Client: The target is a lipocalin-like domain-containing protein from Prevotellaceae, possibly a single domain of it: MFTSCGDDDSKTDDSQSWICGKWDVSVDVTNYENNKVVEHRTDRKGTAKFERNGTLSGFEDFTKWKLTANTLTVSGSKGNVSEKTFNISTDANNQIFTFTEEIETLKTNDSTSANGKIEKKCIKVYVFRKDYTYSSNKQ

The starting design is a 94-residue minibinder: MSIKEAKEKLEEAFEEVLQKIVEAGATPYLLQLLSILKMVFVVGLDLIEKNDKEGLKKLRKIAKDFKKEVEEKFPDFKEAPEFLDRADEIFSKV

Here is the predicted structure of the unmutated complex.
């Protein structure tokens, strides 16, 4: 029964296995003020790598990842990088996944302008797409 | 359709739906919708730029699957399935 301590058996039963590998990262940035879009751009960010041992590289300064259902948690190994948790969306074949972060960059309720209230916010949508290299095997 | 024309049309279509999401307050509910739509938009722009017709065929399938999901989960936000339809049409002409 029990001499197999699971070394070479690919007992990869986890729902996390689809995220392992290399992903091209883009960040779509929307800046808006008082519910009006003032800027929209997409920035290419290179390649991220999610490894089966929980290691992450190529996505900002994060070095670790954990995926539970659709909740992705990323963190740093040096203790000064905060843990962040994202709710991800993905297609049926897990070729693309995305998540959104909203950042408030400035809020002025004080008065100073004719508007009286200026809310400046930034929406970032991170888009991870699985590589790219699948067609290169042909002669 | 030229690569430049296709990109411009996709950008125009997306800006319309993006503005509507922002006007509605960009709630956590609508940010989930935005994550879905941006998947199609961001990847679509890249595939159009590269003239990757096989990739666009796969993305069209994804867009059609997401149209069903969006109609189900965001029934009052008609601009979302409209964007996905316009994207599918644009991709078909590249």
């Amino acid at each position: 029964m029990f001499t197999s301590c699971g070394d070479d058996d690919s007992k990869t039963d986890d729902s996390q296995s689809w995220i392992c590998g290399k992903w091209d990262v883009s960040v779509d940035v929307t800046n808006y003020e008082n519910n009006k879009v003032v800027e929209h751009r997409t920035d290419r960010k290179g390649t991220a790598k999610f490894e089966r041992n929980g290691t992450l590289s190529g996505f900002e300064d994060f070095t670790k990842w954990k995926l539970t259902a659709n909740t992705l948690t990323v963190s740093g190994s040096k203790g000064n990088v905060s843990e962040k948790t994202f709710n991800i969306s993905t297609d049926a074949n897990n070729q693309i996944f995305t998540f959104t972060e909203e950042i408030e960059t400035l809020k002025t309720n004080d008065s100073t302008s004719a508007n009286g209230k200026i809310e400046k916010k930034c929406i970032k949508v991170y888009v991870f797409r699985k590589d790219y290299t699948y067609s290169s095997n042909k002669q | 359709m030229s690569i430049k024309e296709a990109k411009e049309k996709l950008e125009e279509a997306f800006e319309e739906v993006l503005q509507k999401i922002v006007e509605a307050g960009a709630t956590p509910y609508l940010l989930q919708l935005l994550s879905i739509l941006k998947m199609v938009f961001v990847v679509g722009l890249d595939l159009i730029e590269k003239n990757d017709k096989e990739g666009l065929k796969k993305l069209r399938k994804i867009a059609k699957d997401f149209k069903k999901e969006v109609e189900e989960k965001f029934p009052d936000f008609k601009e979302a399935p409209e964007f996905l339809d316009r994207a599918d049409e644009i991709f078909s002409k590249v």

Where do they meet?

Consultant: Mainly on the target's strands. Binder helix 1 lies against target Thr30, Tyr32, Val37 and His40. Helix 2 crosses target Ile96, Thr98, Thr100, Ile123, Val125 and Val127 and reaches the charged Asp28, Arg44 and Arg129, while helix 3 touches target Asp91. All structures and binding outcomes here come from computation, not measurement. Each round mutates the binder and is compared with the running best, initially the starting design.

Client: What do glutamate 23 to tyrosine, valine 43 to glutamate and lysine 50 to glutamate do?

Consultant: The modelled interface deteriorates sharply, and the binder sits differently. Val43 packs on target Ile96 and Arg129; glutamate forms a salt bridge with that arginine and reaches target Tyr134, but leaves Ile96. Neither Tyr23 nor Glu50 holds a steady contact. Putting charge beside a hydrophobic residue may be costly, though the mutations cannot be separated.

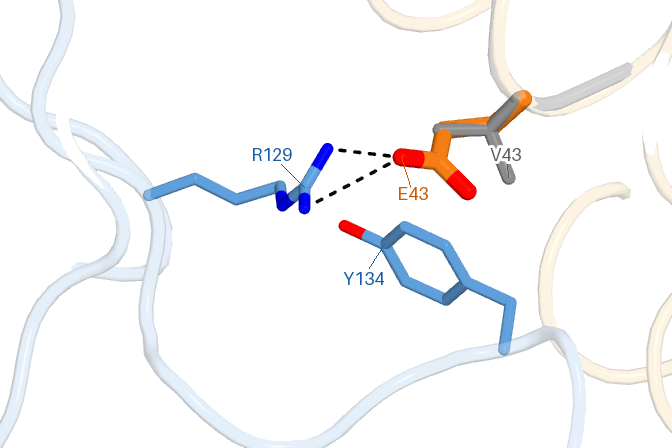
Valine 43 to glutamate near target Arg129 and Tyr134, with the old binder laid onto the new pose; in close-ups, old side chains are gray, new ones orange and target residues blue. Each close-up shows one of several predicted models, with close polar atoms joined by dashes; the description keeps to bonds found in a majority of the models.

Client: And leucine 18 to lysine, glutamate 23 to serine and glutamine 32 to methionine?

Consultant: They are predicted to be very damaging, leaving no reliable placement for the binder. Positions 23 and 32 only graze the target beforehand, whereas Leu18 packs on target Thr30, Val37 and His40. Burying a lysine there is the likeliest problem.

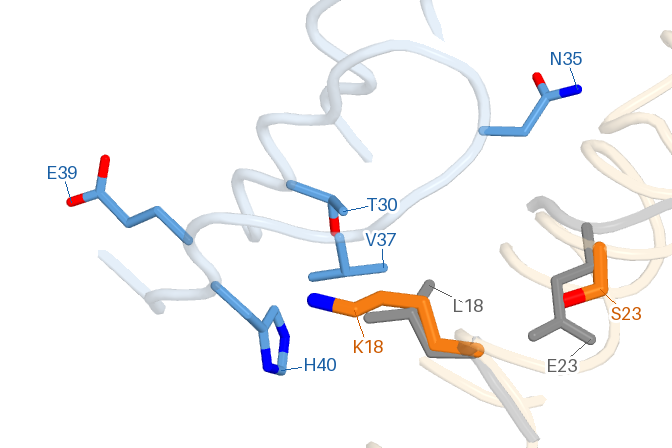
Leucine 18 to lysine and glutamate 23 to serine, laid onto the earlier pose near target Thr30, Asn35, Val37 and His40.

Client: How about leucine 18 to glutamine with lysine 38 to arginine?

Consultant: The pair comes out behind in the prediction. Arg38 keeps the lysine's contacts, including a salt bridge to target Asp28, but polar Gln18 only brushes target Thr30 and Tyr32. The pose shifts and helix 1 loses hydrogen bonds to target His40 and Asn35, suggesting that nonpolar bulk at 18 helps seat this helix.

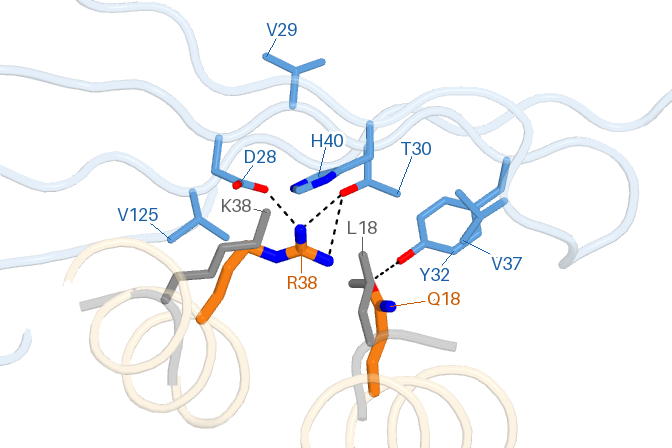
Lysine 38 to arginine and leucine 18 to glutamine, with target Asp28, Thr30, Tyr32 and His40.

Client: What about glutamine 19 to phenylalanine, valine 42 to tyrosine and aspartate 46 to tyrosine?

Consultant: The modelled interface deteriorates severely, with no dependable pose. The original residues supply hydrogen bonds from Gln19 to the backbone of target Asn35 and Val37, packing from Val42 on target Asp28 and Val127, and salt bridges from Asp46 to target Arg44 and Arg129. The rings may simply be too bulky.

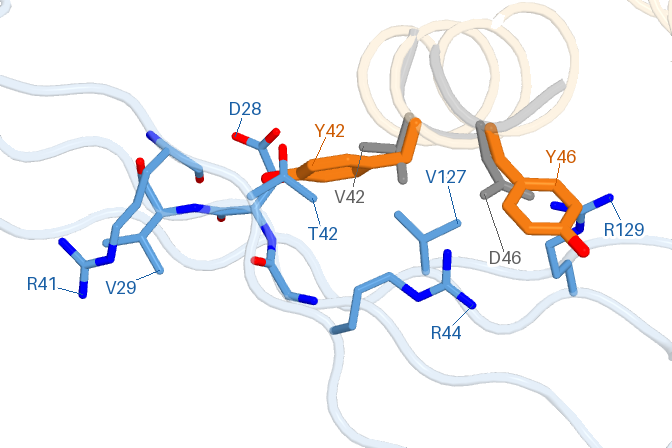
Valine 42 to tyrosine and aspartate 46 to tyrosine, laid onto the earlier pose near target Asp28, Arg44, Val127 and Arg129.

Client: And glutamate 15 to isoleucine, leucine 31 to phenylalanine and phenylalanine 66 to valine?

Consultant: These are predicted to be tolerated, without gain, so the starting design stays. Ile15 packs on target His40 but cannot hydrogen-bond to it as glutamate does. Phe31 keeps the leucine's packing on target Thr100, Glu102 and Ile123, and its backbone hydrogen bond, which needs no particular side chain. Val66 gives up only a faint contact.

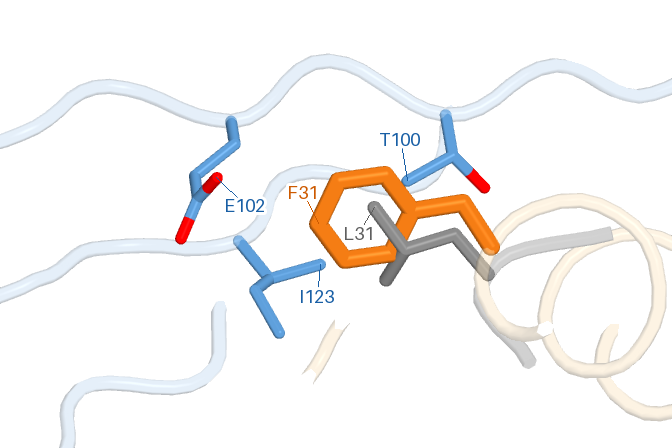
Leucine 31 to phenylalanine beside target Thr100, Glu102 and Ile123.

Client: What does phenylalanine 41 to tyrosine do alone?

Consultant: The modelled interface improves, and this becomes the running best. Both rings pack on target His40, and the added hydroxyl makes no evident hydrogen bond. Nearby, binder Lys38 trades its hydrogen bond to that histidine for one to the backbone of target Asp28, and binder Asp46 gains packing on target Arg44. Other contacts are lost, so the cause of the gain is unclear.

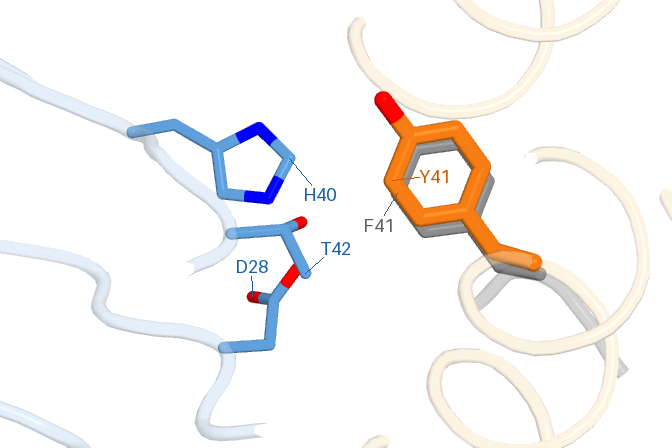
Phenylalanine 41 to tyrosine beside target Asp28, His40 and Thr42.

Client: With Tyr41 in place, what about methionine 39 to leucine and phenylalanine 66 to arginine?

Consultant: They come out far behind in the prediction. Flexible Met39 lies across target Ser89, Ile96 and Thr98; branched leucine keeps Ile96 but moves toward Thr90 and Asp91. Arg66 replaces the ring's packing on that target loop with a hydrogen bond to the Thr90 backbone. Binder Leu18 also loses target Val37. Either mutation could be responsible.

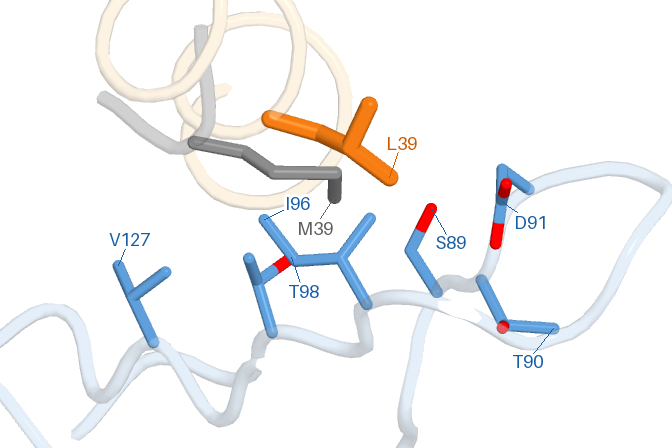
Methionine 39 to leucine among target Ser89, Thr90, Asp91, Ile96 and Thr98.

Client: And glutamine 19 to phenylalanine by itself?

Consultant: It is predicted to be damaging. The ring packs on target Val37 but cannot replace the amide's hydrogen bonds to the target backbone. Binder Glu15 and Leu18 also lose packing on target His40 and Val37 respectively, so the ring may disturb how helix 1 sits.

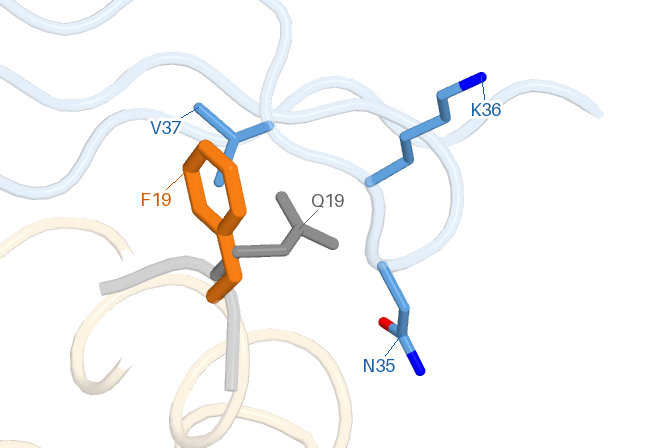
Glutamine 19 to phenylalanine beside target Asn35, Lys36 and Val37.

Client: How do valine 22 to isoleucine and phenylalanine 66 to asparagine fare?

Consultant: They come out ahead in the prediction, and both are carried forward. Ile22 keeps the valine's packing on target Tyr32 and Asn35 but loses Lys36 and Val37. Asn66 lets go of target Thr90 and Asp91, while binder Met39 gains Thr90 and binder Ser35 regains a backbone hydrogen bond to target Thr98. Removing the ring may let helix 2 settle, but neither mutation is isolated.

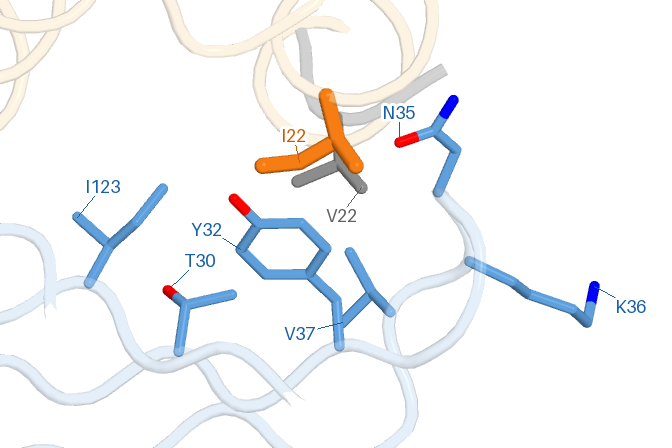
Valine 22 to isoleucine near target Tyr32, Asn35, Lys36 and Val37.

Client: What about methionine 39 to alanine, valine 43 to alanine and isoleucine 62 to proline?

Consultant: The modelled interface holds roughly steady, and the running best is unchanged. Both alanines retain only glancing contact with target Ile96 and its surroundings, and Pro62 touches target Gln95 where isoleucine touches Asp91. Binder Ile22 regains target Lys36 and Val37, perhaps compensating. Large side chains at 39 and 43 appear dispensable here.

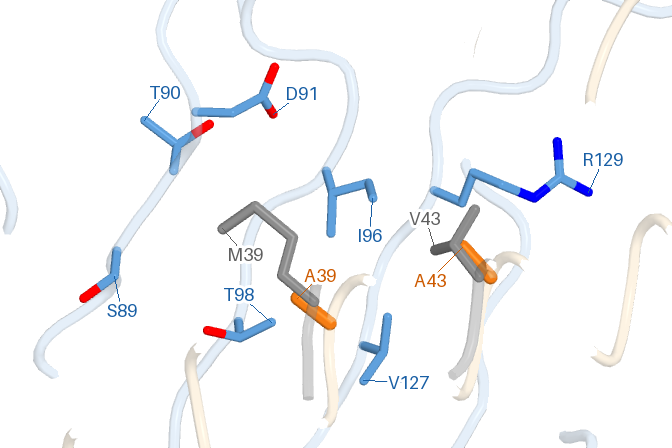
Methionine 39 to alanine and valine 43 to alanine near target Ile96, Thr98, Val127 and Arg129.

Client: And glutamine 19 to leucine, leucine 34 to lysine and leucine 47 to alanine?

Consultant: The set is predicted to be severely damaging, and no convincing pose emerges. Leu34 packs on target Ile123, a nonpolar spot that probably suits lysine's charge poorly. Leucine at 19 also cannot make the glutamine's hydrogen bonds, while Leu47 has only a marginal contact with target Arg129 to lose.

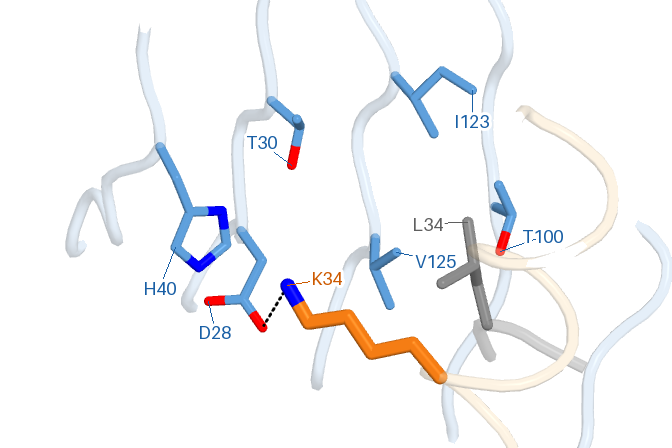
Leucine 34 to lysine near target Thr100, Ile123 and Val125.

Client: What happens with leucine 18 to phenylalanine, methionine 39 to arginine and leucine 59 to arginine?

Consultant: They come out about level in the prediction and are not kept. Phe18 stays on target Thr30, exchanging Val37 and His40 for Ile123. Arg39 preserves most of the methionine's packing and hydrogen-bonds to target Ser89. Arg59 swaps a faint touch on target Ile96 for a salt bridge with Asp91. This polar edge seems to accommodate long, positive side chains.

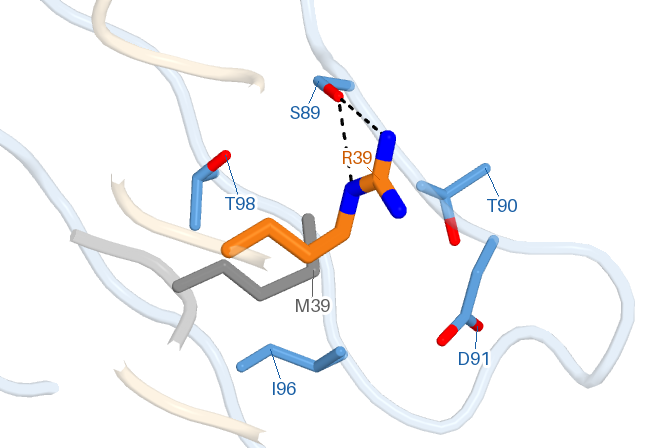
Methionine 39 to arginine among target Ser89, Thr90, Asp91, Ile96 and Thr98.

Client: How about glutamate 11 to arginine, lysine 38 to alanine and isoleucine 62 to valine?

Consultant: Together they are predicted to be advantageous, and all join the running best. Ala38 gives up the lysine's salt bridge to target Asp28 and hydrogen bond to Thr30, keeping only packing on Val125. Arg11 newly grazes target His40, and Val62 still touches target Asp91. Binder Ile22, Leu34 and Val42 gain target Ile123, Val125 and Thr42 respectively, though Leu34 leaves Ile123. Perhaps alanine allows a closer fit and avoids burying a charge, but the credit belongs to the set.

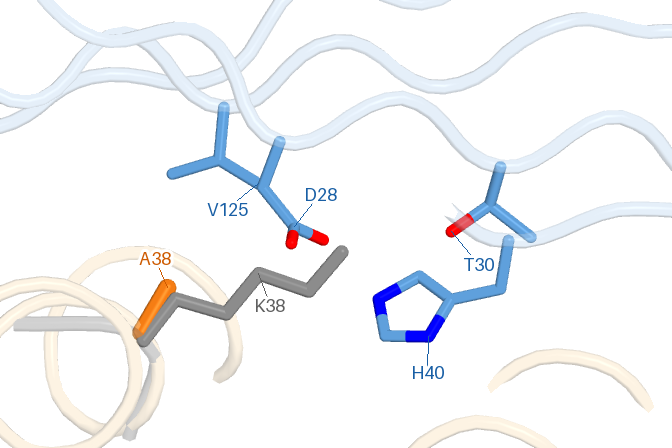
Lysine 38 to alanine near target Asp28, Thr30, His40 and Val125.

Client: What does glutamate 15 to methionine do to that design?

Consultant: It is predicted to be tolerated, with no advantage. Methionine loses the hydrogen bond to target His40 but packs on both His40 and Val37, while binder Leu18 loses the histidine. As with isoleucine earlier, nonpolar contact seems sufficient here.

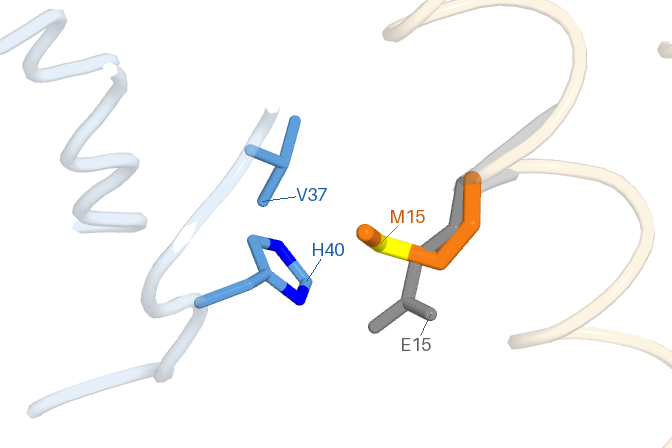
Glutamate 15 to methionine beside target Val37 and His40.

Client: And leucine 34 to methionine, tyrosine 41 to phenylalanine and leucine 45 to phenylalanine?

Consultant: The modelled interface neither improves nor deteriorates appreciably. Met34 takes over the leucine's hydrophobic packing on target Val125, Phe41 still rests on target His40, and Phe45 loses a fleeting contact with target Thr42. The hydroxyl at 41 appears unnecessary in this combination.

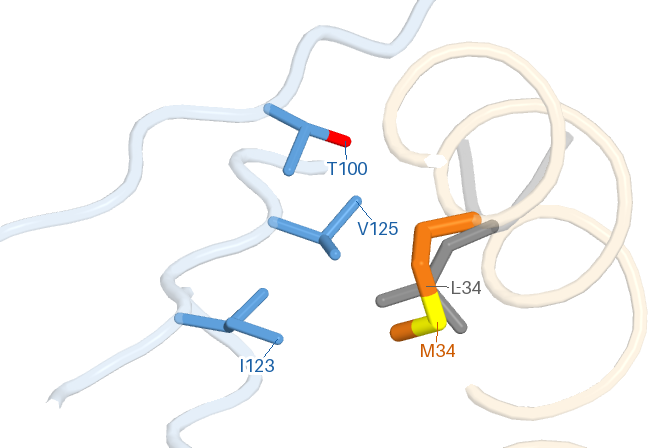
Leucine 34 to methionine near target Thr100, Ile123 and Val125.

Client: What about phenylalanine 14 to tyrosine, isoleucine 22 to valine and tyrosine 41 to phenylalanine?

Consultant: They come out roughly even in the prediction, so Phe14, Ile22 and Tyr41 remain. The rings at 14 and 41 still pack on target His40. Val22 keeps target Tyr32 and Asn35 and touches Val37 instead of Ile123. Either branched residue seems to fit.

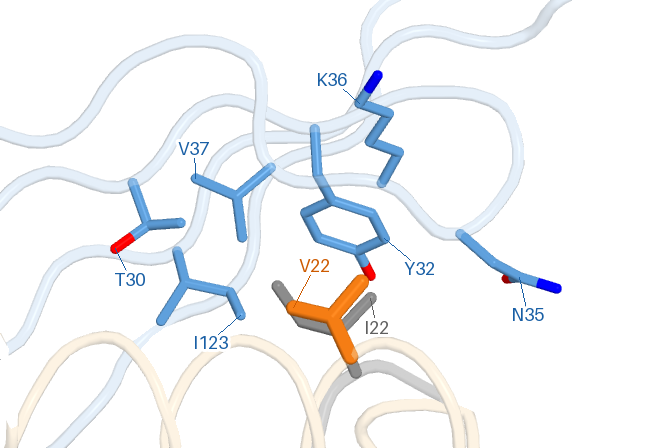
Isoleucine 22 to valine near target Tyr32, Asn35, Val37 and Ile123.

Client: How do methionine 39 to phenylalanine and glutamate 54 to arginine fare?

Consultant: The modelled interface deteriorates. Phe39 keeps target Asp91, Ile96 and Thr98 but loses Ser89 and Thr90, and binder Val42 and Val43 lose target Asp28 and Ile96 respectively. Arg54, at a position previously out of contact, merely skims target Ser136. The rigid ring is the likelier cause, perhaps by propping up helix 2.

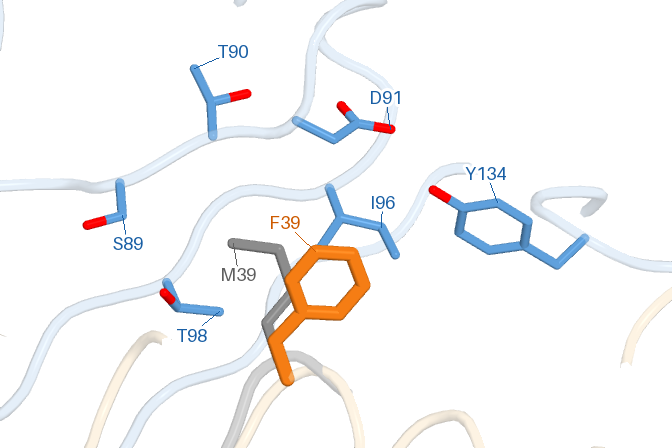
Methionine 39 to phenylalanine near target Ser89, Thr90, Asp91, Ile96 and Thr98.

Client: And alanine 26 to tyrosine with aspartate 46 to alanine?

Consultant: The pair is predicted to be tolerated but is not adopted. In the binder's loop, Tyr26 turns alanine's light touch into packing on target Glu102 and Ile123. Ala46 abandons the salt bridges to target Arg44 and Arg129. Either those bridges contribute little or the new packing offsets their loss.

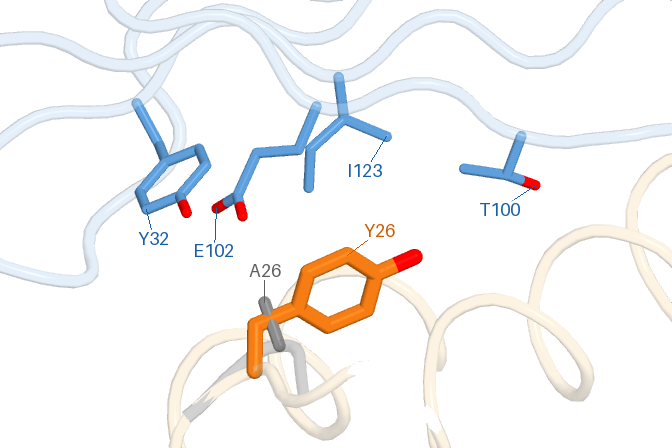
Alanine 26 to tyrosine near target Tyr32, Glu102 and Ile123.

Client: What about glutamine 19 to glutamate with glutamate 54 to arginine?

Consultant: They come out neither ahead nor behind in the prediction. Lacking an amide donor, Glu19 loses the hydrogen bonds to the backbone of target Asn35 and Val37, along with packing on Lys36. Position 54 has no steady contact either way. Those bonds thus look dispensable, suggesting that phenylalanine's cost at 19 involves its bulk or nonpolar character.

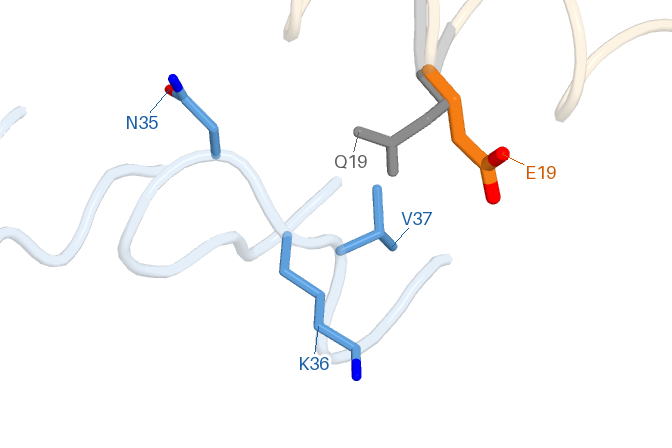
Glutamine 19 to glutamate beside target Asn35, Lys36 and Val37.

Client: Which design is best overall?

Consultant: The one combining glutamate 11 to arginine, valine 22 to isoleucine, lysine 38 to alanine, phenylalanine 41 to tyrosine, isoleucine 62 to valine and phenylalanine 66 to asparagine. It comes out far ahead of the start in the prediction, with a confidently modelled interface.

Its sequence is: MSIKEAKEKLREAFEEVLQKIIEAGATPYLLQLLSILAMVYVVGLDLIEKNDKEGLKKLRKVAKDNKKEVEEKFPDFKEAPEFLDRADEIFSKV

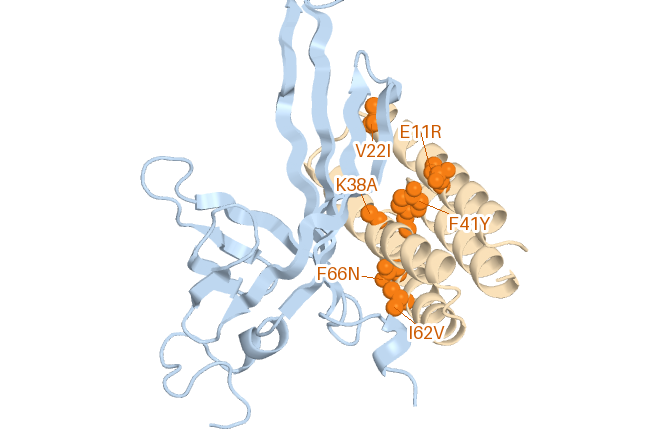
The final complex, with the target pale blue, the binder pale orange and side chains that differ from the start as orange spheres.

Client: So what does this target want from a binder?

Consultant: The predictions favor two helices packed across its strands through largely nonpolar side chains. Binder positions 18, 22, 31 and 34 suit hydrophobic residues, facing target Thr30, Tyr32, Val37, Ile123 and Val125. Rings at binder 14 and 41 rest on target His40, and 15 can be acidic or nonpolar. Binder Ser35 hydrogen-bonds to target Thr98 and Thr100, though no mutation tests it.

The best model has alanine at binder 38, valines at 42 and 43, and a polar residue at 19. At 39, methionine, arginine and alanine are accommodated, while leucine and phenylalanine appear only in designs that fall behind. Binder Asp46 complements target Arg44 and Arg129, but salt bridges seem secondary to fit.

The clearest thing to avoid is phenylalanine at binder 19. On the less certain evidence of combined mutations, the predictions also disfavor lysine or glutamine at 18, lysine at 34, glutamate at 43, and tyrosines at 42 and 46.